Nanobody design against a Lutibacter DUF4369 protein

The target was a DUF4369 domain-containing protein from Lutibacter. Its site combined a helical face rich in charged side chains with aromatic residues on neighbouring strands and several loop residues.

Target sequence: MKTFLNLIIVLFSLSTSCESQEVNQKIHINYKAQTRGFLYKISLNNNVLEIDNNGTLKSKILNSQQFSEIEKLVFNINFDEIKNNISIDDLAVDKAIEGVFEVKINSKTHLLNLNHNNLPVKIEELFSQLERYLE

Starting nanobody sequence: QVQLVEYGGGSVQAGGYLRLSCVASGSIKKLVTMGWYRQAPGKERELVASISRFAGINYADSVKGRFTISRDNAKNTVYLQMNSLKPEDTAVYYCAAREAGYKPVEYWGQGTQVTVSS

Structure prediction before any mutation:
Amino acid sequence: MKTFLNLIIVLFSLSTSCESQEVNQKIHINYKAQTRGFLYKISLNNNVLEIDNNGTLKSKILNSQQFSEIEKLVFNINFDEIKNNISIDDLAVDKAIEGVFEVKINSKTHLLNLNHNNLPVKIEELFSQLERYLE
Amino acid sequence: QVQLVEYGGGSVQAGGYLRLSCVASGSIKKLVTMGWYRQAPGKERELVASISRFAGINYADSVKGRFTISRDNAKNTVYLQMNSLKPEDTAVYYCAAREAGYKPVEYWGQGTQVTVSS
Repeated sequence: MKTFLNLIIVLFSLSTSCESQEVNQKIHINYKAQTRGFLYKISLNNNVLEIDNNGTLKSKILNSQQFSEIEKLVFNINFDEIKNNISIDDLAVDKAIEGVFEVKINSKTHLLNLNHNNLPVKIEELFSQLERYLE
Repeated sequence: QVQLVEYGGGSVQAGGYLRLSCVASGSIKKLVTMGWYRQAPGKERELVASISRFAGINYADSVKGRFTISRDNAKNTVYLQMNSLKPEDTAVYYCAAREAGYKPVEYWGQGTQVTVSS
């Protein structure tokens, strides 16, 4: 069947995950931005999502469709092109809050220091989607 | 479509205060950042303050310490508390909003006049 074959090819070309088979794509996301009087944390551990916004903690167990949506967003991030965008001068004048972003995809880890007040576009999209699951 | 409606503009003497509010309606679930810009006669529109849904806040240097932006997610409303107002704060203040993944401001209110007399 032409349509079935095309669907299989697209799944392999758009995802490195074989989720319904022997190996699950394991994604862990940890993000923390903190300064005096401010805390914003995101934790995605497998399918358990938690977000702490200044002491207001919300959590949800993501279903497979929601997790697949997050995988797609994470795989669209080119971590090599995202540079740490925090300067000491910006921290000294309170223009930035340092956010430490860690994502683990199977055995590979990406660690970035981000300006919470000016997130890279792809990170902003990821965070926005995670927040929408908790609405 | 997203609509932004500003409230709370007016005239005040220097040293006074005003509180602006902006109510968002329509297809607001994709909005990530809301805030205020202002435009004085003969000047370019400039950012005053913005707040993200992740509680990230930015202020223009000229208003930091005097203005406070806050957000009420239940009412889809953003507030700007303006204290210690100066004549140079006189401008039309515009509520602004943008979606995630798109950097330019996509939605504007009609603007509200703030006049600060010496």

Residues are numbered sequentially along each chain, not by an antibody scheme. All structures, and all judgements of whether an edit helped or hurt binding, were computed rather than measured.

In the starting model, the binder's CDR2 placed Phe54 among target Tyr40, Leu119, Glu124, Phe127, Ser128 and Glu131. Binder Arg53 formed a salt bridge with target Glu135, Arg98 in CDR3 paired with target Glu124, and framework Asp61 paired with target Lys95. Each trial was made from the best design so far, called the parent, and compared with it.

Trial 1 combined Gly56→Ile in CDR2 with Ala100→Glu in CDR3. Relative to the parent, the edits made the predicted interaction far weaker. Gly56 had only grazed target His116 and Asn117, while Ala100 had rested against target Glu125. The variant could not be placed reliably on the target. A branched side chain may have crowded the CDR2 turn, and the new glutamate may have been repelled by Glu125, but the two effects could not be separated.

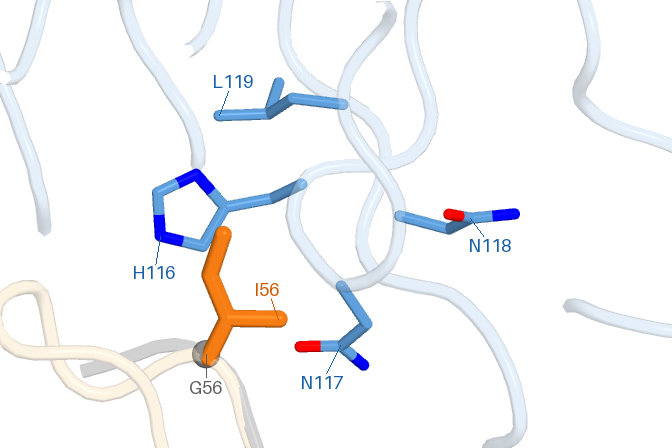
Gly56→Ile is laid onto the parent's pose near target His116 and Asn117, with the old side chain gray, the new one orange and target residues blue. These views use one predicted model apiece and draw its polar contacts as dashes; the description keeps to bonds found in a majority of the models.

Trial 2 paired Thr33→Ile in CDR1 with Ala100→Val. Under these edits, predicted affinity went down sharply. Thr33 had made marginal contact with target Glu124, next to where Ala100 met target Glu125. No dependable pose emerged, so it remained an inference that added hydrophobic bulk suited this acidic patch poorly.

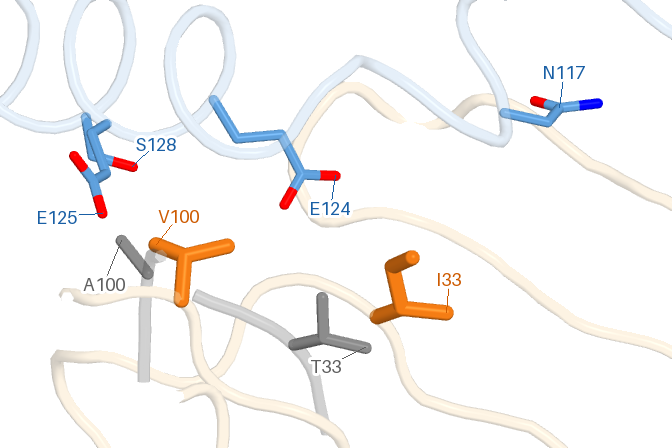
Ala100→Val and Thr33→Ile are shown with target Asn117, Glu124, Glu125 and Ser128.

Trial 3 introduced Val32→Leu and Ala100→Ser. Set against the parent, the variant's computed binding was far inferior. Val32 had lain against target Glu124 and Ala100 against target Glu125, and the model gave no trustworthy placement for their replacements. Both edits were chemically modest, which suggested that at least one of these small nonpolar residues fitted its space closely.

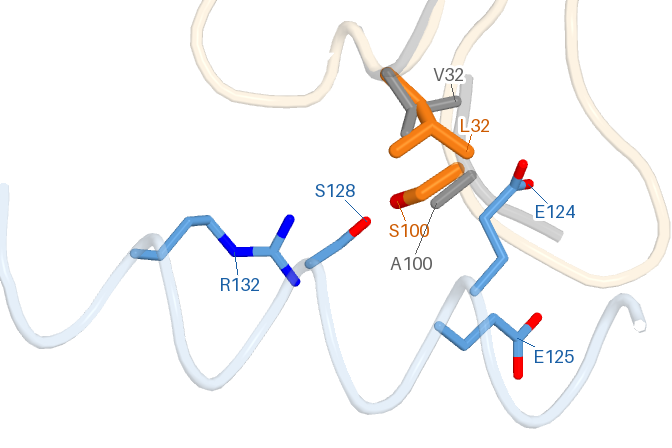
Ala100→Ser and Val32→Leu are overlaid on the parent's pose beside target Glu124, Glu125 and Ser128.

Trial 4 made the edits Ile57→Leu and Gly101→Ala. Their effect on predicted binding was strongly negative. Both original residues had hydrogen-bonded through their backbones, Ile57 to target Asn117 and Gly101 to target Glu124. Such bonds depend on loop shape, which a change in branching or a methyl group added to glycine could have disturbed. The variant's pose was too uncertain to confirm this.

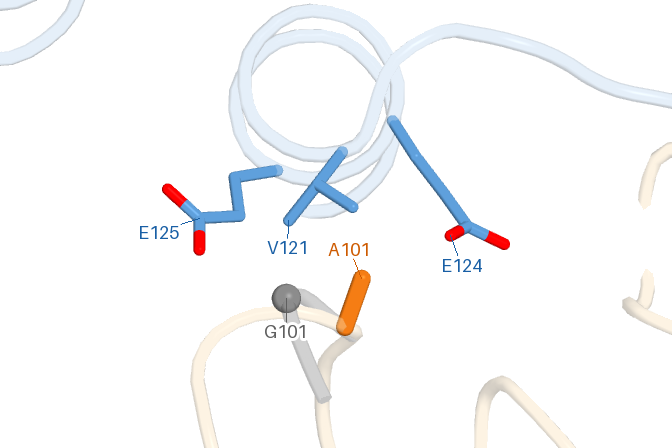
Gly101→Ala is shown with target Val121, Glu124 and Glu125.

Trial 5 combined Gly56→Pro with Asn58→Asp. The predicted consequence was weakened binding, though by less than in the preceding trials. Gly56 had sat at the edge of target His116 and Asn117, and Asn58 had hydrogen-bonded to the backbone of that same asparagine. No reliable complex was obtained. Proline restricts the backbone and aspartate lacks the amide's hydrogen-bond donor, so either might have spoiled the fit to this target loop.

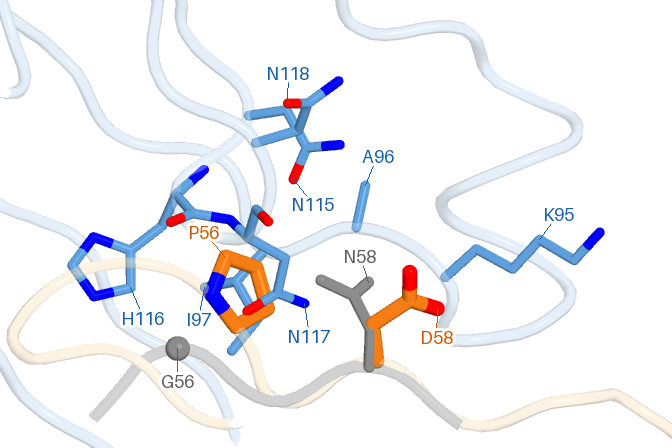
Gly56→Pro and Asn58→Asp are laid onto the parent's pose near target Lys95, His116 and Asn117.

Trial 6 paired Ala55→Phe with Ile57→Gln. Modelled engagement of the target waned markedly. Ala55 had touched the ring of target Phe38, and the Ile57 backbone had bonded to target Asn117. Without a credible pose, the contacts did not show whether the larger ring, the polar glutamine or their combination was responsible.

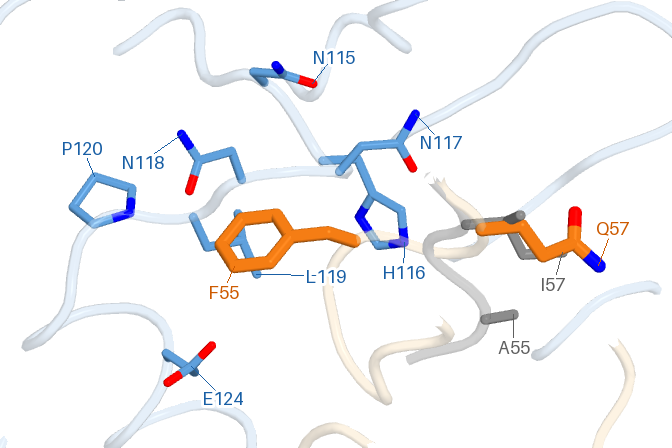
Ala55→Phe and Ile57→Gln are overlaid on the parent's pose with target His116, Asn117 and Leu119.

Trial 7 introduced Arg53→Lys and Asn58→Met. Relative to the parent, still the starting design, they made the predicted interaction much weaker. Arg53 had paired with target Glu135 despite the like charge of target Arg132 nearby, and Asn58 had bonded to the backbone of target Asn117. Lysine kept the charge but shortened the reach, while methionine removed the amide. Either could have mattered, and the variant's position was unresolved.

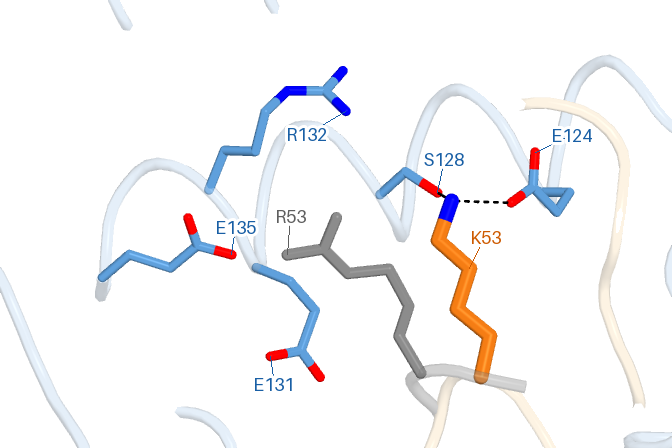
Arg53→Lys is shown with target Glu131, Arg132 and Glu135.

Trial 8 combined Phe54→Asn with Ala55→Phe. Under these edits, predicted affinity went up greatly, and the variant became the parent. Phe54 had filled a partly polar hollow without being able to hydrogen-bond through its side chain. Asn54 stayed against target Tyr40 and Phe127 and kept the backbone bond to target His116, while adding hydrogen bonds to Tyr40 and to the backbone of target Phe127 and Ser128. Where Ala55 had met target Phe38, Phe55 lay against target Tyr40 and Asn53.

Elsewhere, the backbone of binder Lys29 gained a bond to target Arg132, and binder Arg53 settled against target Ser128 and Glu131. In CDR3, Gly101 lost its bond to target Glu124, and Lys103 lost its contacts with target Leu119 and Val121. The likely benefit was a better match of chemistry, with an amide among polar groups and a ring on the strand surface. Neither edit was isolated, and the contrast with trial 6 suggested that the value of Phe55 depended on its neighbours.

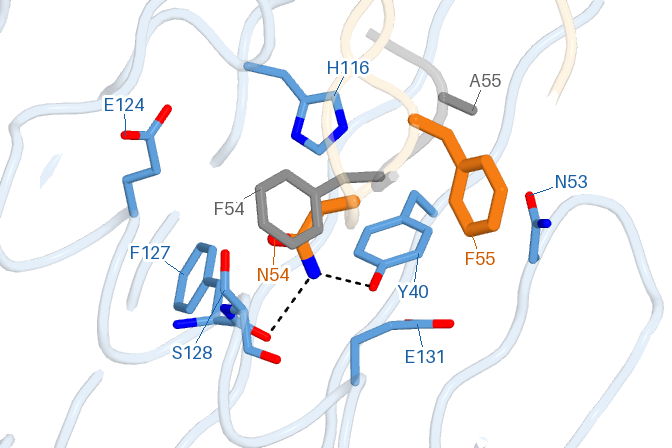
Phe54→Asn and Ala55→Phe are shown with target Tyr40, Asn53, His116, Phe127 and Ser128.

Trial 9 made the edits Val32→Phe and Asn58→Gly. Compared with the new parent, the variant's computed binding was far inferior. Phe32 reached target Ser128 as well as Glu124, whereas Gly58 gave up the bond to target Asn117 and only brushed target Ala92, Val93 and Asp94. The binder shifted, bringing its Asn54, Ala100 and Lys103 against target His116, Glu124 and Val121, respectively. However, Asn54 lost its hydrogen bonds to target Tyr40 and Phe127, and Arg53 no longer leaned on target Arg132. The added packing apparently did not repay the lost polar bonds.

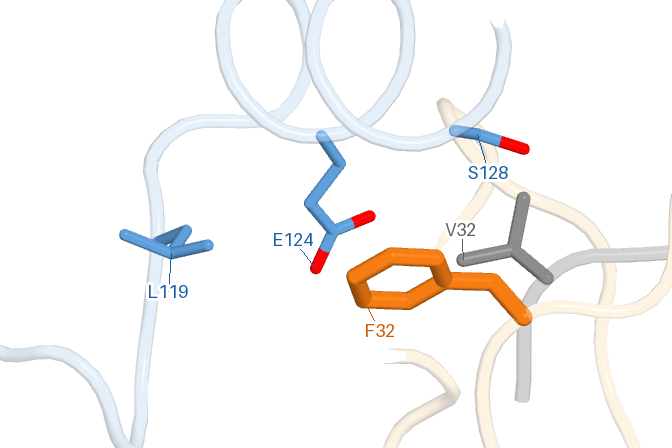
Val32→Phe is shown with target Leu119, Glu124 and Ser128.

Trial 10 paired Asn54→Phe with Ala100→Ser. The effect on predicted binding was strongly negative, and no pose could be trusted. Restoring phenylalanine removed the amide that had bonded to target Tyr40 and the helix backbone, while serine altered the small contact with target Glu125. This was consistent with an important role for Asn54, although Ser100 had also been part of the loss in trial 3.

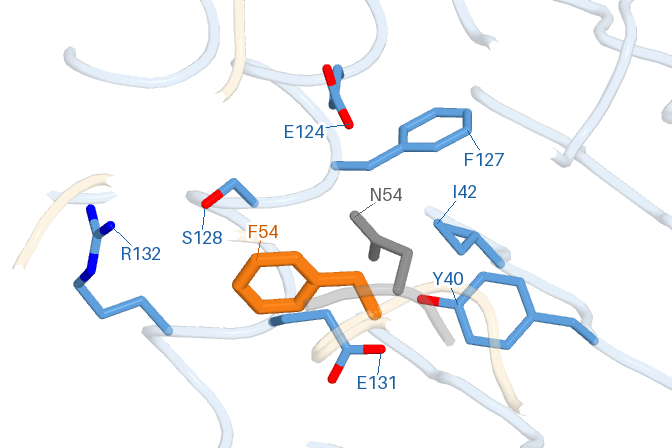
Asn54→Phe is shown with target Tyr40, Phe127, Ser128 and Glu131.

Trial 11 introduced Lys30→Arg and Arg98→Ala. The predicted consequence was greatly weakened binding. Lys30 had scarcely reached target Arg132, whereas Arg98 had formed the salt bridge with target Glu124. Removing that charge pair seemed the likelier cause, but the edits were not separated and the variant had no well-defined placement.

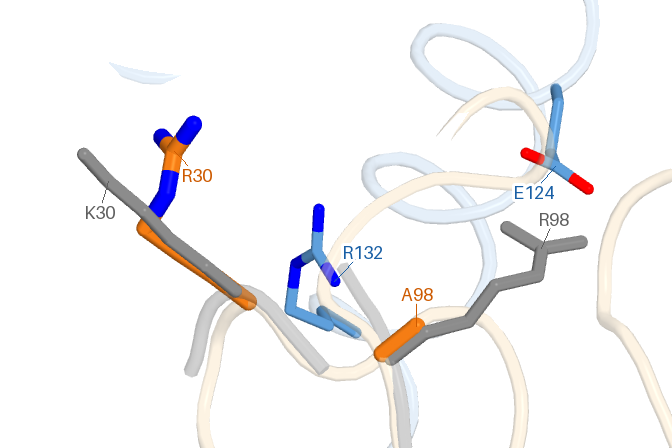
Arg98→Ala and Lys30→Arg are laid onto the parent's pose beside target Glu124 and Arg132.

Trial 12 combined Leu31→Phe with Asn54→Tyr. Modelled engagement waned steeply. Leu31 had been peripheral, just touching target Arg132, while Asn54 had been held among target Tyr40, Phe127 and Ser128. The new contacts could not be established. Tyrosine carries its hydroxyl at the far end of a large ring, so it probably could not reproduce the bonds of the short amide.

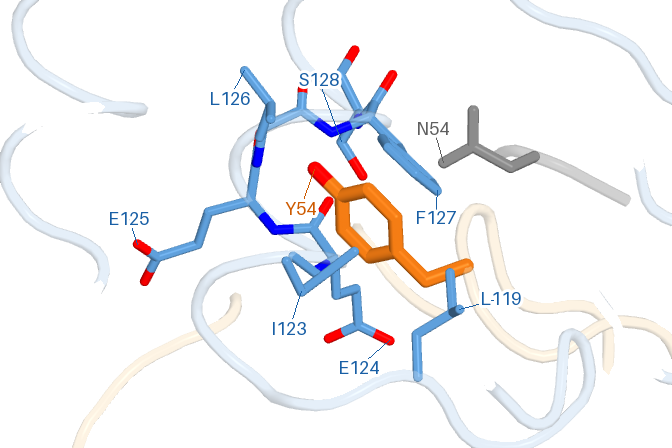
Asn54→Tyr is overlaid on the parent's pose with target Leu119, Glu124, Phe127 and Ser128.

Trial 13 paired Leu31→Val with Ile57→Tyr. Relative to the parent, the edits made the predicted interaction stronger, and both were carried forward. Val31, like leucine, only skimmed target Arg132. Tyr57 kept the backbone bond to target Asn117 and added packing against target Phe38 and Ile97, and binder Gly101 regained its bond to target Glu124. The contacts pointed to tyrosine as the likelier contributor, though it was not tested alone. Its ring may have covered a hydrophobic patch that isoleucine, leucine and glutamine could not.

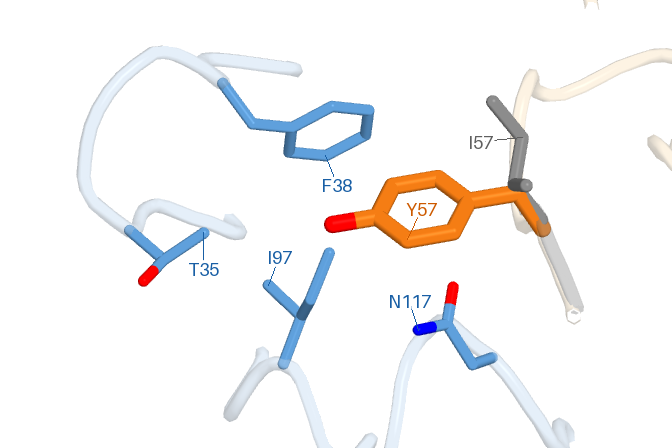
Ile57→Tyr is shown with target Thr35, Phe38, Ile97 and Asn117.

Trial 14 made the edits Phe55→Asp and Arg98→Glu. Under them, predicted affinity fell sharply. In this parent, Phe55 had rested on target Phe38, Tyr40 and Asn53, and Arg98 had still paired with target Glu124. The model found no convincing arrangement for the variant. Both edits looked unfavorable, since one would put a charge on a largely aromatic surface and the other would turn attraction into repulsion.

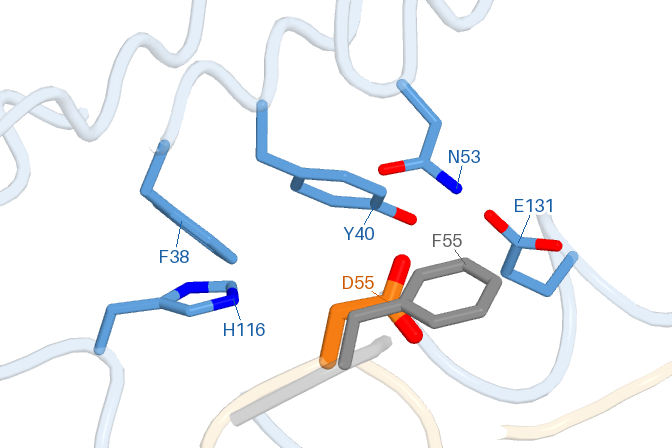
Phe55→Asp is laid onto the parent's pose near target Phe38, Tyr40 and Asn53.

Trial 15 introduced Asn54→Asp and Gly101→Glu. Set against the parent, the variant's computed binding was far inferior, and its pose was uncertain. Asn54 had hydrogen-bonded to target Tyr40, Phe127 and Ser128, and the Gly101 backbone to target Glu124. Aspartate has nearly the shape of asparagine, but its charged side chain cannot donate hydrogen bonds. Both edits also brought negative charge toward an acidic helix, which may have compounded the loss.

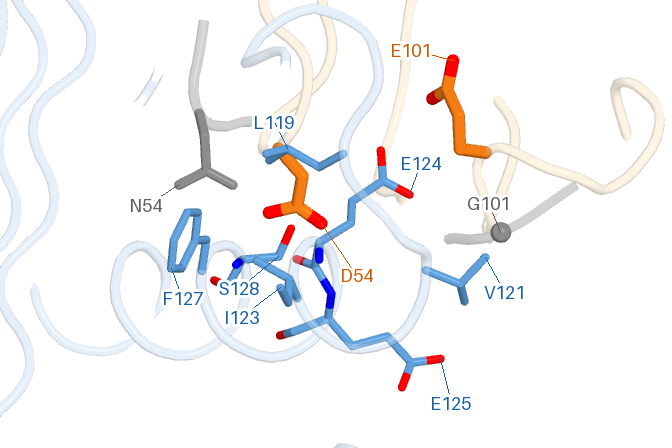
Asn54→Asp and Gly101→Glu are overlaid on the parent's pose with target Glu124, Glu125, Phe127 and Ser128.

Trial 16 combined Val31→Ile with Arg53→Asn. The effect on predicted binding was strongly negative, and the parent was kept. Val31 had hardly touched target Arg132, but Arg53 had stretched along target Ser128, Glu131 and Arg132 and paired with Glu135. Asparagine offered neither that length nor that charge. This was the more plausible explanation, although there was no reliable pose to check it against.

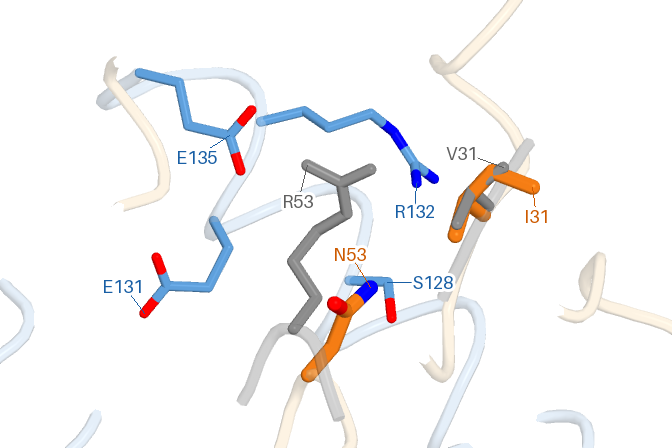
Arg53→Asn and Val31→Ile are laid onto the parent's pose beside target Ser128, Glu131, Arg132 and Glu135.

The best design overall came from trial 13 and carried Leu31→Val, Phe54→Asn, Ala55→Phe and Ile57→Tyr. It was predicted to bind far better than the starting nanobody, and its interface was modelled with confidence.

Final sequence: QVQLVEYGGGSVQAGGYLRLSCVASGSIKKVVTMGWYRQAPGKERELVASISRNFGYNYADSVKGRFTISRDNAKNTVYLQMNSLKPEDTAVYYCAAREAGYKPVEYWGQGTQVTVSS

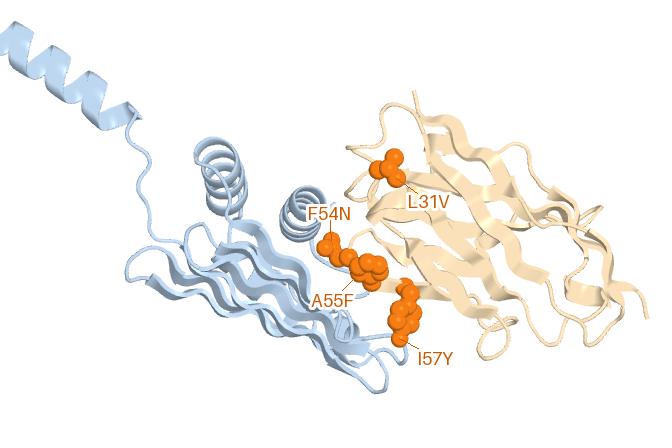
The whole final complex is shown with the target pale blue, the binder pale orange and the side chains that differ from the start as orange spheres.

The predictions favored an interface centred on the binder's CDR2. Position 54 suited a small neutral amide able to hydrogen-bond with target Tyr40 and the helix at Phe127 and Ser128. Alongside it, positions 55 and 57 suited aromatic rings that together covered target Phe38, Tyr40 and Ile97. Arginines at binder positions 53 and 98 answered target Glu135 and Glu124. In the final model, binder Asn58, Asp61 and the Tyr59 backbone also held target Lys95, binder Asn73 bonded to target Glu131, and binder Tyr102 lay against target Val121.

The predictions also favored leaving the binder's Val32, Gly56, Ala100 and Gly101 small and unchanged, and keeping Asn58. Because every trial changed two residues, these preferences were inferences from pairs. On that evidence, the things to avoid were acidic side chains facing the target's glutamates or its aromatic patch, replacement of either salt-bridging arginine, a large ring at binder position 54, and extra bulk where small loop residues already met the target.